The starting design is a nanobody directed at the co-chaperone DjlA N-terminal domain-containing protein from Cytophagales. It sits against a largely helical surface and engages it through all three complementarity-determining regions (CDRs). Every structure and binding outcome described here is a computational prediction, not a measurement.

Target sequence: MSQKEKSLAHFQNLYLLAMADDKLEIEEKIFLTEITRKLGLSLEDVSPVIDNYKNLDMVIPETNEQRLHQLKDLVRMMVIDAQIHDDEYTICLRFAEKYGFSQGTLEGLIDQVIKEEKMN

Starting nanobody sequence: QVQLQESGGGSVQPGGSLTLSCAASGYSKDIFAIGWFRQAPGKENEGVAAIWFLFGLDTYADSVKGRFTISRDNAKDTVYLRMNSLKPEDTAIYYCASNLRYNGGREGFKYWGQGTQVTVSS

Predicted complex (target, then binder):
């Protein structure tokens, strides 16, 4: 996959998590905008994902390194309002398991992301 | 490169109104957000309002909510901050800033205008 295709897949997975309850909170809108910028994607690049997400599935990254990197961003979005909601946790755990990681690995990432937020 | 130019500052009595403009030029397709920030003497720079292009989101600081309105004119690449019911505590230099594509590890609003003075005095 090209770097742009990998970046779009990453945005897609984040968007699927964010839209799990069919609504998008303000903090998630801001996070997704910033991630789009960081990934080097244009607004035109992401519009098809936004417009068509109900027909799209999770894209599993090819390497464990890519999977861990993406899972960390999924966790960042999940904890963005300093609360972990049960439905978001359940979906994030499903991502982790599909990526081949344990619940213990996910819990460790959550702790790491929370510590990083406090330092920034 | 993206260049931002503020205009519309000035002096007004309490309760008055001003509209600030932020004209963007250059590579505007990479702009994901335009924000207004202000800095009063002896105070930290604070966010006032932002318009986020991806999801049509407008955000406001609590201190200005209901009094200030941010809007965008895509045809002119211009963002406006309409300020109503101005108070002395709104006195500051107002800056517009853009949130551009990631450029090597630096984040947030990267490009800033020169600033325009808003003075609210009785």
């Amino acid at each position: 996959m090209s770097q742009k295709e990998k970046s779009l897949a990453h945005f897609q997975n984040l968007y699927l998590l964010a839209m799990a309850d069919d609504k998008l909170e303000i903090e998630e809108k801001i996070f997704l905008t910033e991630i789009t910028r960081k990934l080097g994607l244009s607004l035109e690049d992401v519009s098809p994902v936004i417009d068509n997400y109900k027909n799209l599935d999770m894209v599993i990254p090819e390497t464990n390194e890519q999977r861990l990197h993406q899972l960390k961003d999924l966790v960042r979005m999940m904890v963005i309002d300093a609360q972990i909601h049960d439905d978001e946790y359940t979906i994030c755990l499903r991502f982790a398991e599909k990526y081949g990681f344990s619940q213990g690995t996910l819990e460790g990432l959550i702790d790491q992301v929370i510590k990083e937020e406090k330092m920034n | 490169q993206v260049q931002l130019q503020e205009s519309g500052g000035g002096s007004v009595q309490p309760g008055g109104s001003l509209t600030l403009s932020c004209a963007a030029s250059g590579y505007s397709k990479d702009i994901f957000a335009i924000g207004w920030f202000r800095q009063a003497p002896g105070k930290e720079n604070e966010g006032v309002a932002a318009i986020w292009f991806l999801f049509g989101l407008d955000t406001y600081a609590d201190s200005v909510k209901g009094r200030f309105t941010i809007s965008r004119d895509n045809a002119k690449d211009t963002v406006y901050l309409r300020m109503n019911s101005l108070k002395p505590e709104d006195t500051a230099i107002y800056y517009c800033a853009s949130n551009l594509r990631y450029n090597g590890g630096r984040e947030g609003f990267k490009y800033w205008g020169q600033g325009t003075q808003v003075t609210v005095s009785s």

Residues are numbered sequentially along each chain, not by an antibody convention. In CDR1, the binder's Phe32 lies across the target's Thr33, Thr36, Arg37, Ser42 and Leu43. In CDR2, Trp52, Leu54, Phe55 and Leu57 cover a mostly nonpolar patch that includes the target's Ile26, Ile30, Leu32, Val46 and Ile50. In CDR3, Asn99 and the backbone of Leu100 hydrogen-bond to the target's Arg37, while Tyr102 rests against its Lys38. Each variant is made from, and compared with, the best design so far, called the incumbent.

The first variant, F53P in CDR2, has much weaker predicted binding. The binder's Phe53 only grazes the target's Leu43, so lost contact hardly explains the result, and the variant cannot be placed reliably on the target. Proline restricts the backbone and may distort the loop between the binder's Trp52 and Leu54.

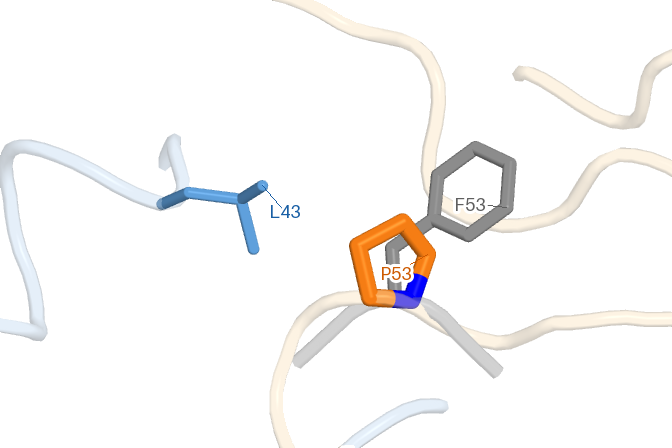
The F53P replacement near the target's Leu43, with the old side chain in gray, the new one in orange and target residues in blue, as in all the close-ups. In every panel, a dashed line is a polar contact in that particular model; the text counts only contacts that most of the models share.

With Y102P in CDR3, predicted affinity falls. The tyrosine lies against the target's Lys38, whose long aliphatic stem suits an aromatic ring. The variant's binding mode is uncertain, but proline both removes that ring and constrains the loop, and either could contribute.

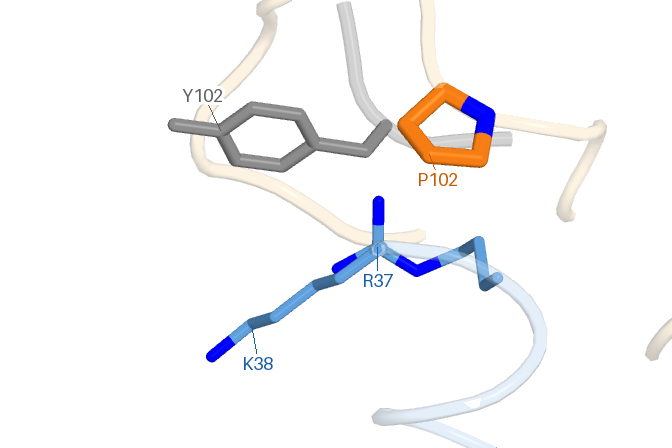
Y102P beside the target's Arg37 and Lys38.

Replacement F32G in CDR1 is predicted to be strongly deleterious. The phenylalanine spans the target's surface from Thr33, Thr36 and Arg37 on a helix to Ser42 and Leu43. No dependable complex emerges with glycine, which has no side chain and presumably leaves this space empty.

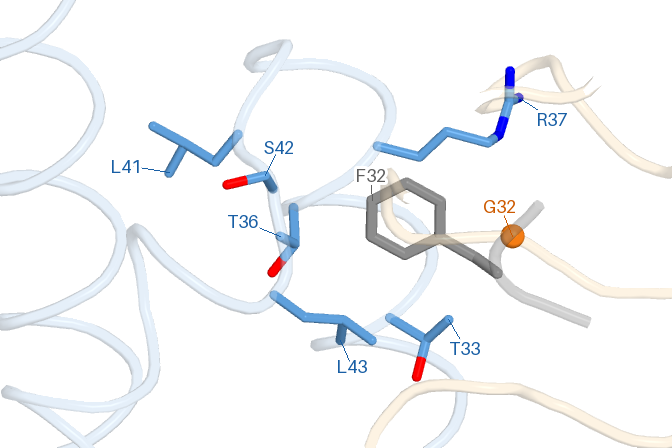
F32G among the target's Thr33, Thr36, Arg37, Ser42 and Leu43.

For F32K, predicted binding is greatly reduced, and the arrangement of the two proteins is unresolved. Lysine is long, but it lacks the ring's flat face and would bring a positive charge close to the target's Arg37. Length alone appears to be no substitute for phenylalanine.

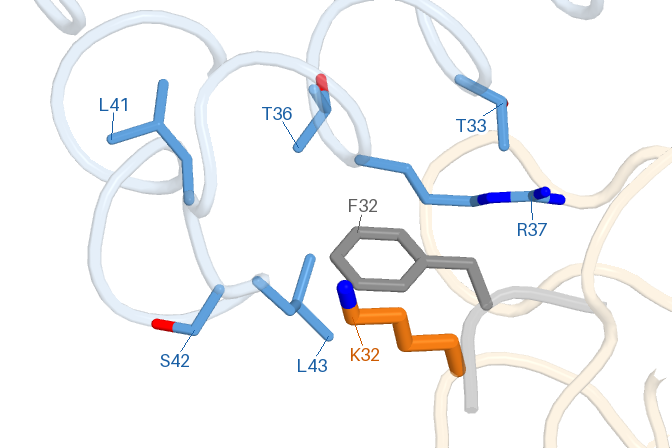
F32K with the target's Thr33, Thr36, Arg37 and Leu43.

In CDR2, W52S is expected to reduce affinity sharply. The tryptophan covers the target's Ile30 and Thr33, neighbours on one face of a helix. Serine is probably too small and polar to shield them, although the variant gives no trustworthy structure in which to check this.

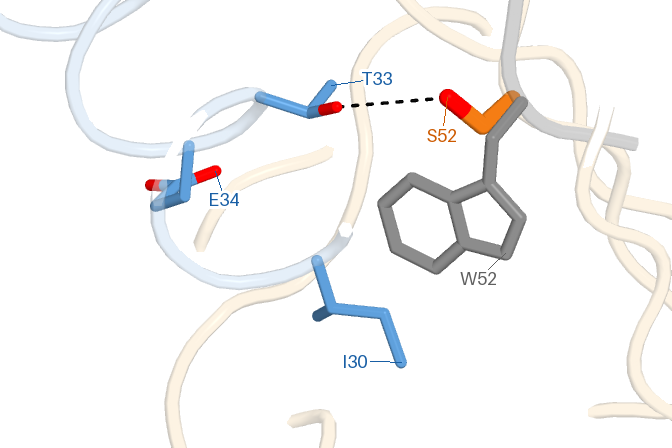
W52S facing the target's Ile30, Thr33 and Glu34.

Predicted binding is weaker with F32L, whose position on the target is left in doubt. Leucine preserves the nonpolar character of this CDR1 residue, so hydrophobicity seems insufficient. A branched side chain may be unable to lie along the target's Thr36 and Arg37 as a ring does.

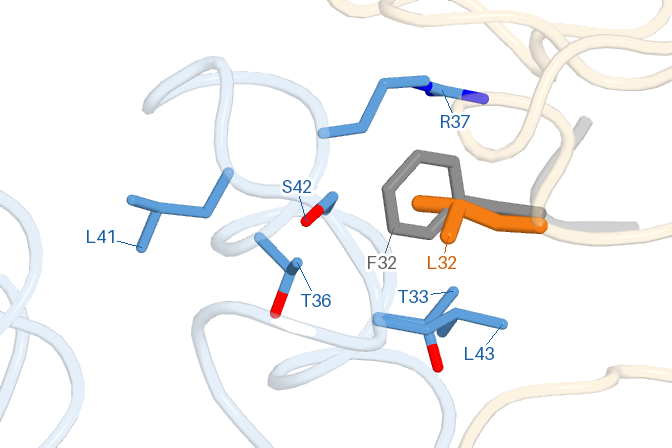
F32L beside the target's Thr33, Thr36, Arg37 and Leu43.

The CDR2 replacement F55W lowers predicted affinity. Phe55 occupies a pocket lined by the target's Tyr15, Leu24, Leu32, Ile50 and the stem of Lys29. Tryptophan is also aromatic, yet no convincing complex is obtained, which suggests that its larger ring system fits this pocket less well.

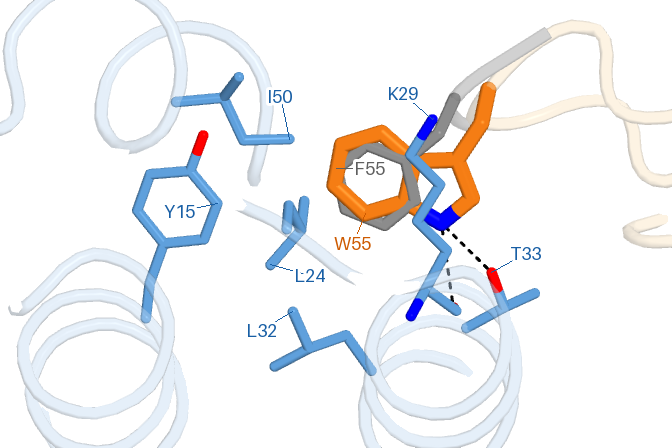
F55W among the target's Tyr15, Leu24, Lys29, Leu32 and Ile50.

R101F, in CDR3, is predicted to be deleterious. The binder's arginine makes only marginal contact with the target's Arg37, and the variant has no well-defined placement, so the contacts offer no explanation. A bulky nonpolar ring may simply be awkward at this polar edge of the interface.

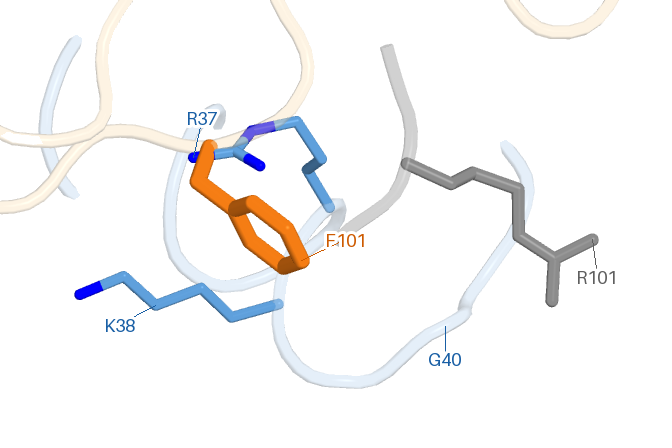
R101F, laid onto the earlier design's pose, near the target's Arg37, Lys38 and Gly40.

Predicted affinity falls steeply with F55L, and the model no longer settles on a binding mode. Leucine would fill less of the pocket between the target's Tyr15, Leu32 and Ile50 and cannot make ring-to-ring contact with the tyrosine. Taken with the tryptophan result, this implies a site selective for both size and shape.

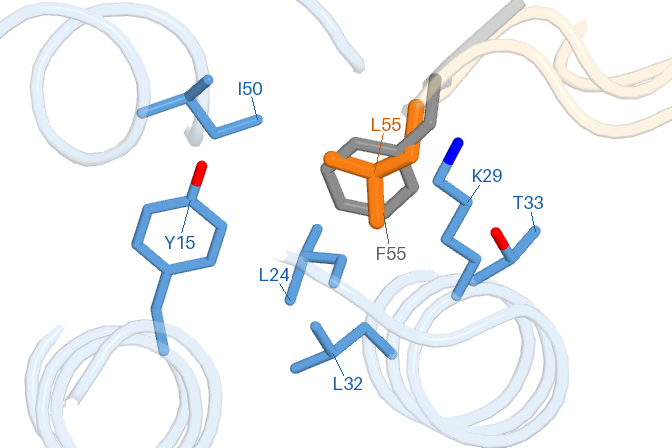
F55L with the target's Tyr15, Leu24, Lys29, Leu32 and Ile50.

Y102K is expected to reduce affinity. It exchanges the CDR3 ring that rests on the target's Lys38 for a positive charge, which Lys38 and Arg37 could repel. The variant's structure is too uncertain to confirm this, and the loss of the ring, shared with Y102P, may be explanation enough.

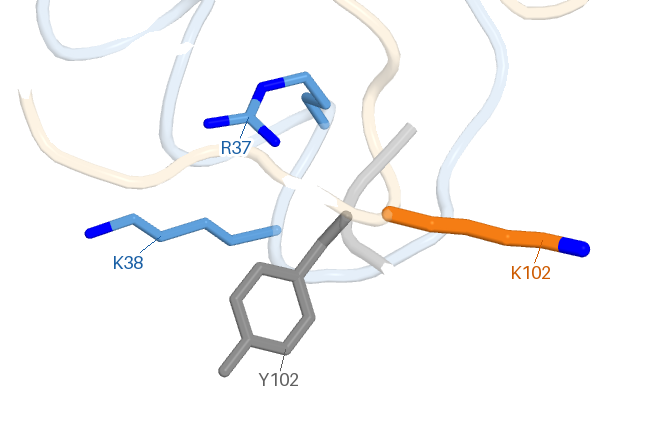
Y102K, laid onto the earlier design's pose, beside the target's Arg37 and Lys38.

With L57A in CDR2, predicted binding is greatly improved, and this variant becomes the incumbent. Leucine touches the target's Ile26, Lys29 and Ile30, whereas alanine retains Ile26 and Lys29. Elsewhere, the binder's Leu54 now reaches the target's Phe11, Asn99 gains a hydrogen bond to Glu34, and Arg101 meets Leu41. The likely reading is that leucine props the loop away from the helix, and that a smaller side chain lets the whole binder seat more closely.

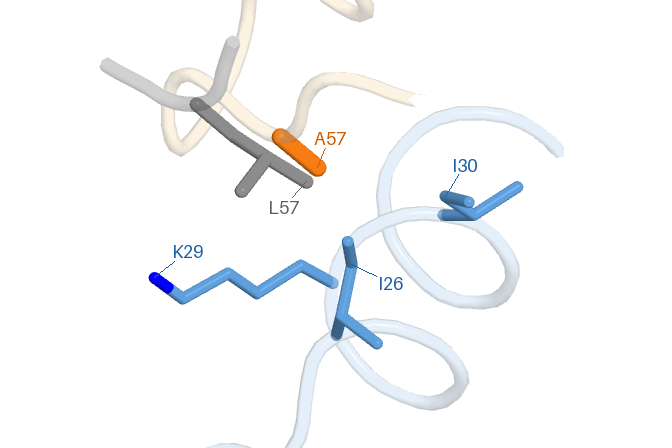
L57A against the target's Ile26, Lys29 and Ile30.

When F32L is made on the Ala57 background, predicted binding is much weaker. The phenylalanine still spans the target's Thr33 to Leu43, and leucine again yields no reliable complex. The improved CDR2 evidently does not compensate for losing the CDR1 ring.

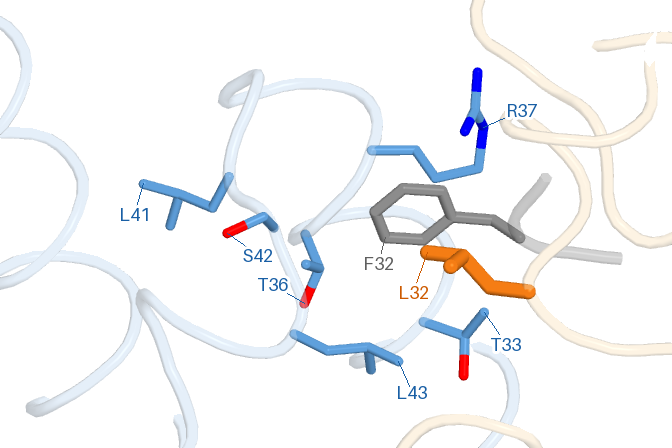
F32L on the Ala57 background, with the target's Thr33, Thr36, Arg37 and Leu43.

W52Y is predicted to be essentially neutral, and the incumbent stands. In the incumbent, Trp52 covers the target's Ile30 and Thr33 and also hydrogen-bonds to Glu34. Tyrosine keeps the covering but loses the bond, while the binder's Tyr102 gains contact with the target's Gly40 and a hydrogen bond to its backbone. These changes may offset each other, and the contrast with serine suggests that an aromatic face is what position 52 chiefly needs.

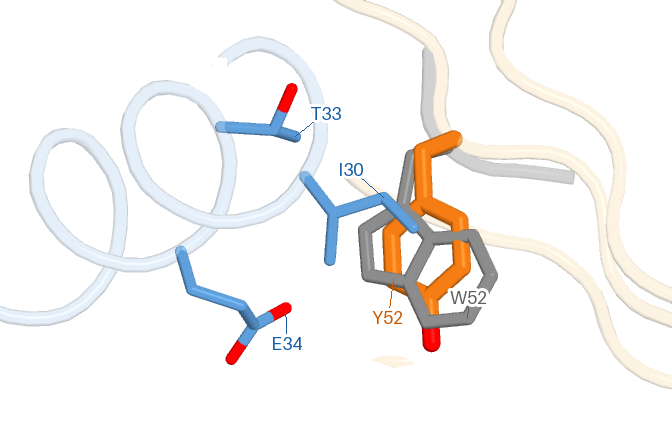
W52Y facing the target's Ile30, Thr33 and Glu34.

The CDR2 replacement D58T is expected to enhance affinity, and it joins L57A in the new incumbent. Aspartate and threonine alike only brush the target's Ile26, so direct contacts do not account for the gain. Removing a charge near an acidic stretch of the target, or steadying the binder's backbone with a β-branched residue, might help, but both ideas are conjecture.

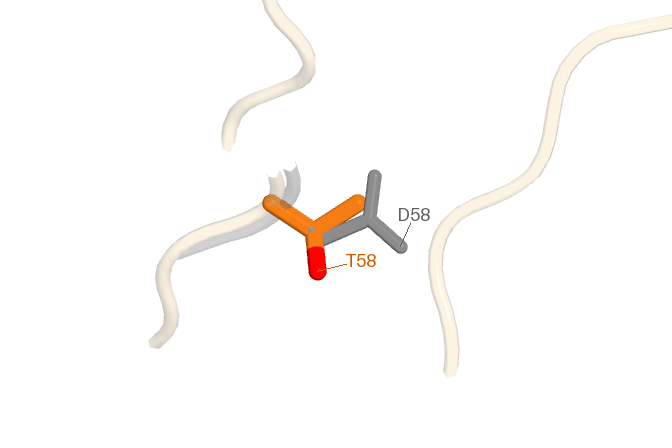
D58T, with no target residue close enough to be drawn.

For F55V, predicted binding is drastically reduced. Valine is shorter still than leucine and would leave much of the pocket around the target's Tyr15, Leu24 and Leu32 vacant. The variant cannot be positioned with any assurance, as with the other departures from phenylalanine here.

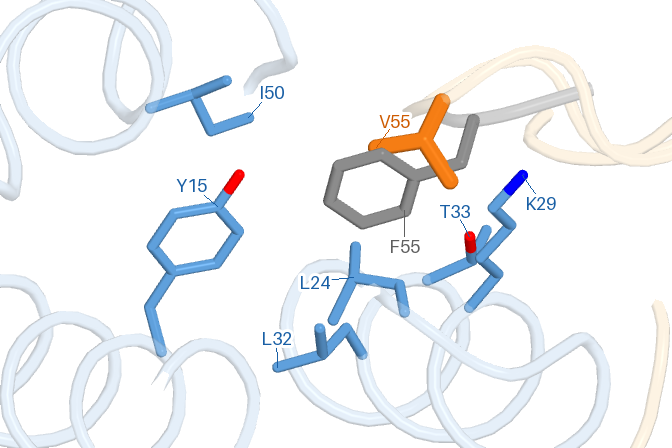
F55V among the target's Tyr15, Leu24, Lys29, Leu32 and Ile50.

Predicted binding is about unchanged by R101G, which is not carried forward. In the incumbent, this CDR3 arginine lies against the target's Gly40 and Leu41 and hydrogen-bonds to the Gly40 backbone, whereas glycine merely skims the target's Arg37. The binder's Tyr102 gains contact with Arg37, and its Phe32 loses Ser42. The arginine's contacts thus seem dispensable, so the earlier penalty for R101F, on a different background, more plausibly reflects what phenylalanine adds than what it removes.

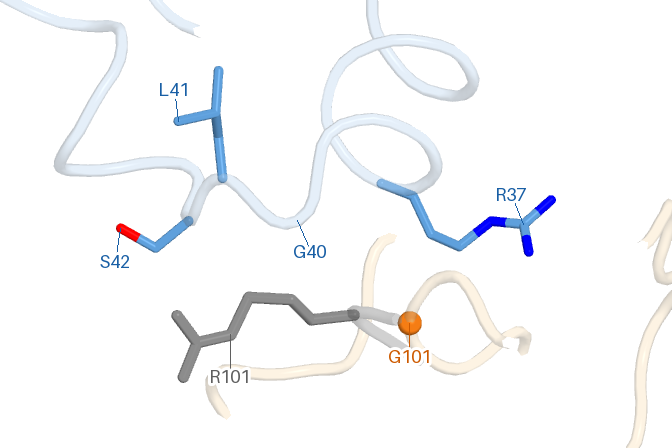
R101G near the target's Arg37, Gly40, Leu41 and Ser42.

L54E in CDR2 causes a large fall in predicted affinity. The leucine is surrounded by the target's Phe11, Thr33, Leu43, Val46 and Ile50. No credible complex is found for glutamate, probably because its charge would have to shed water in a nonpolar hollow with no counter-charge.

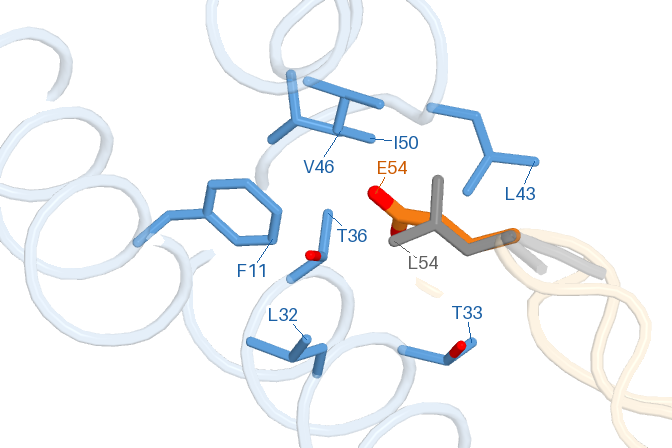
L54E, laid onto the earlier design's pose, among the target's Phe11, Thr33, Leu43, Val46 and Ile50.

The best design overall is L57A/D58T, with a confidently modelled interface and much stronger predicted binding than the start.

Final nanobody sequence: QVQLQESGGGSVQPGGSLTLSCAASGYSKDIFAIGWFRQAPGKENEGVAAIWFLFGATTYADSVKGRFTISRDNAKDTVYLRMNSLKPEDTAIYYCASNLRYNGGREGFKYWGQGTQVTVSS

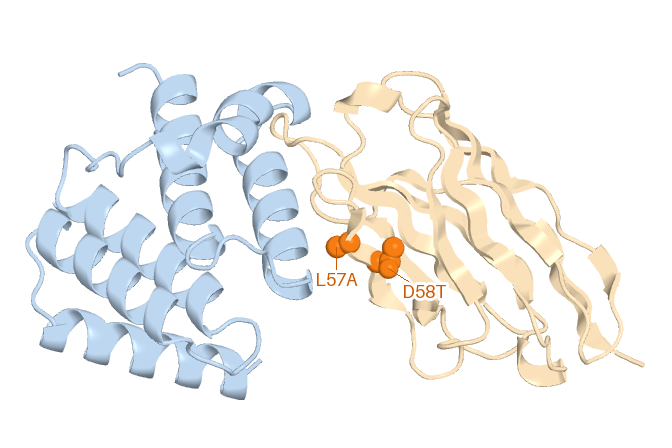
The final complex, with the target in pale blue, the binder in pale orange and the side chains that differ from the start as orange spheres.

For this target, the predictions favor a binder built around a few well-fitted nonpolar side chains. Phenylalanine is preferred at binder position 32, across the target's Thr33, Thr36, Arg37 and Leu43, and at position 55, in the pocket by Tyr15 and Leu32. Leucine suits position 54, beside the target's Phe11, Val46 and Ile50, and either tryptophan or tyrosine serves at position 52, over Ile30 and Thr33. Position 57 does better with a small residue, alanine, which in the final model touches the target's Lys29 and Ile30. Threonine is favored over aspartate at position 58.

CDR3 supplies a polar network centred on the target's Arg37, which hydrogen-bonds to the binder's Asn99 and the backbones of Leu100 and Tyr102, and forms a salt bridge with Glu107. Asn99 also bonds to the target's Glu34. Of these binder residues only Tyr102 is varied, and its ring against the target's Lys38 appears worth keeping, while position 101 accepts arginine or glycine. The predictions disfavor shrinking the aromatic anchors to non-aromatic residues, enlarging position 55, placing charge at 32 or 54, and introducing proline at 53, proline or lysine at 102, or phenylalanine at 101.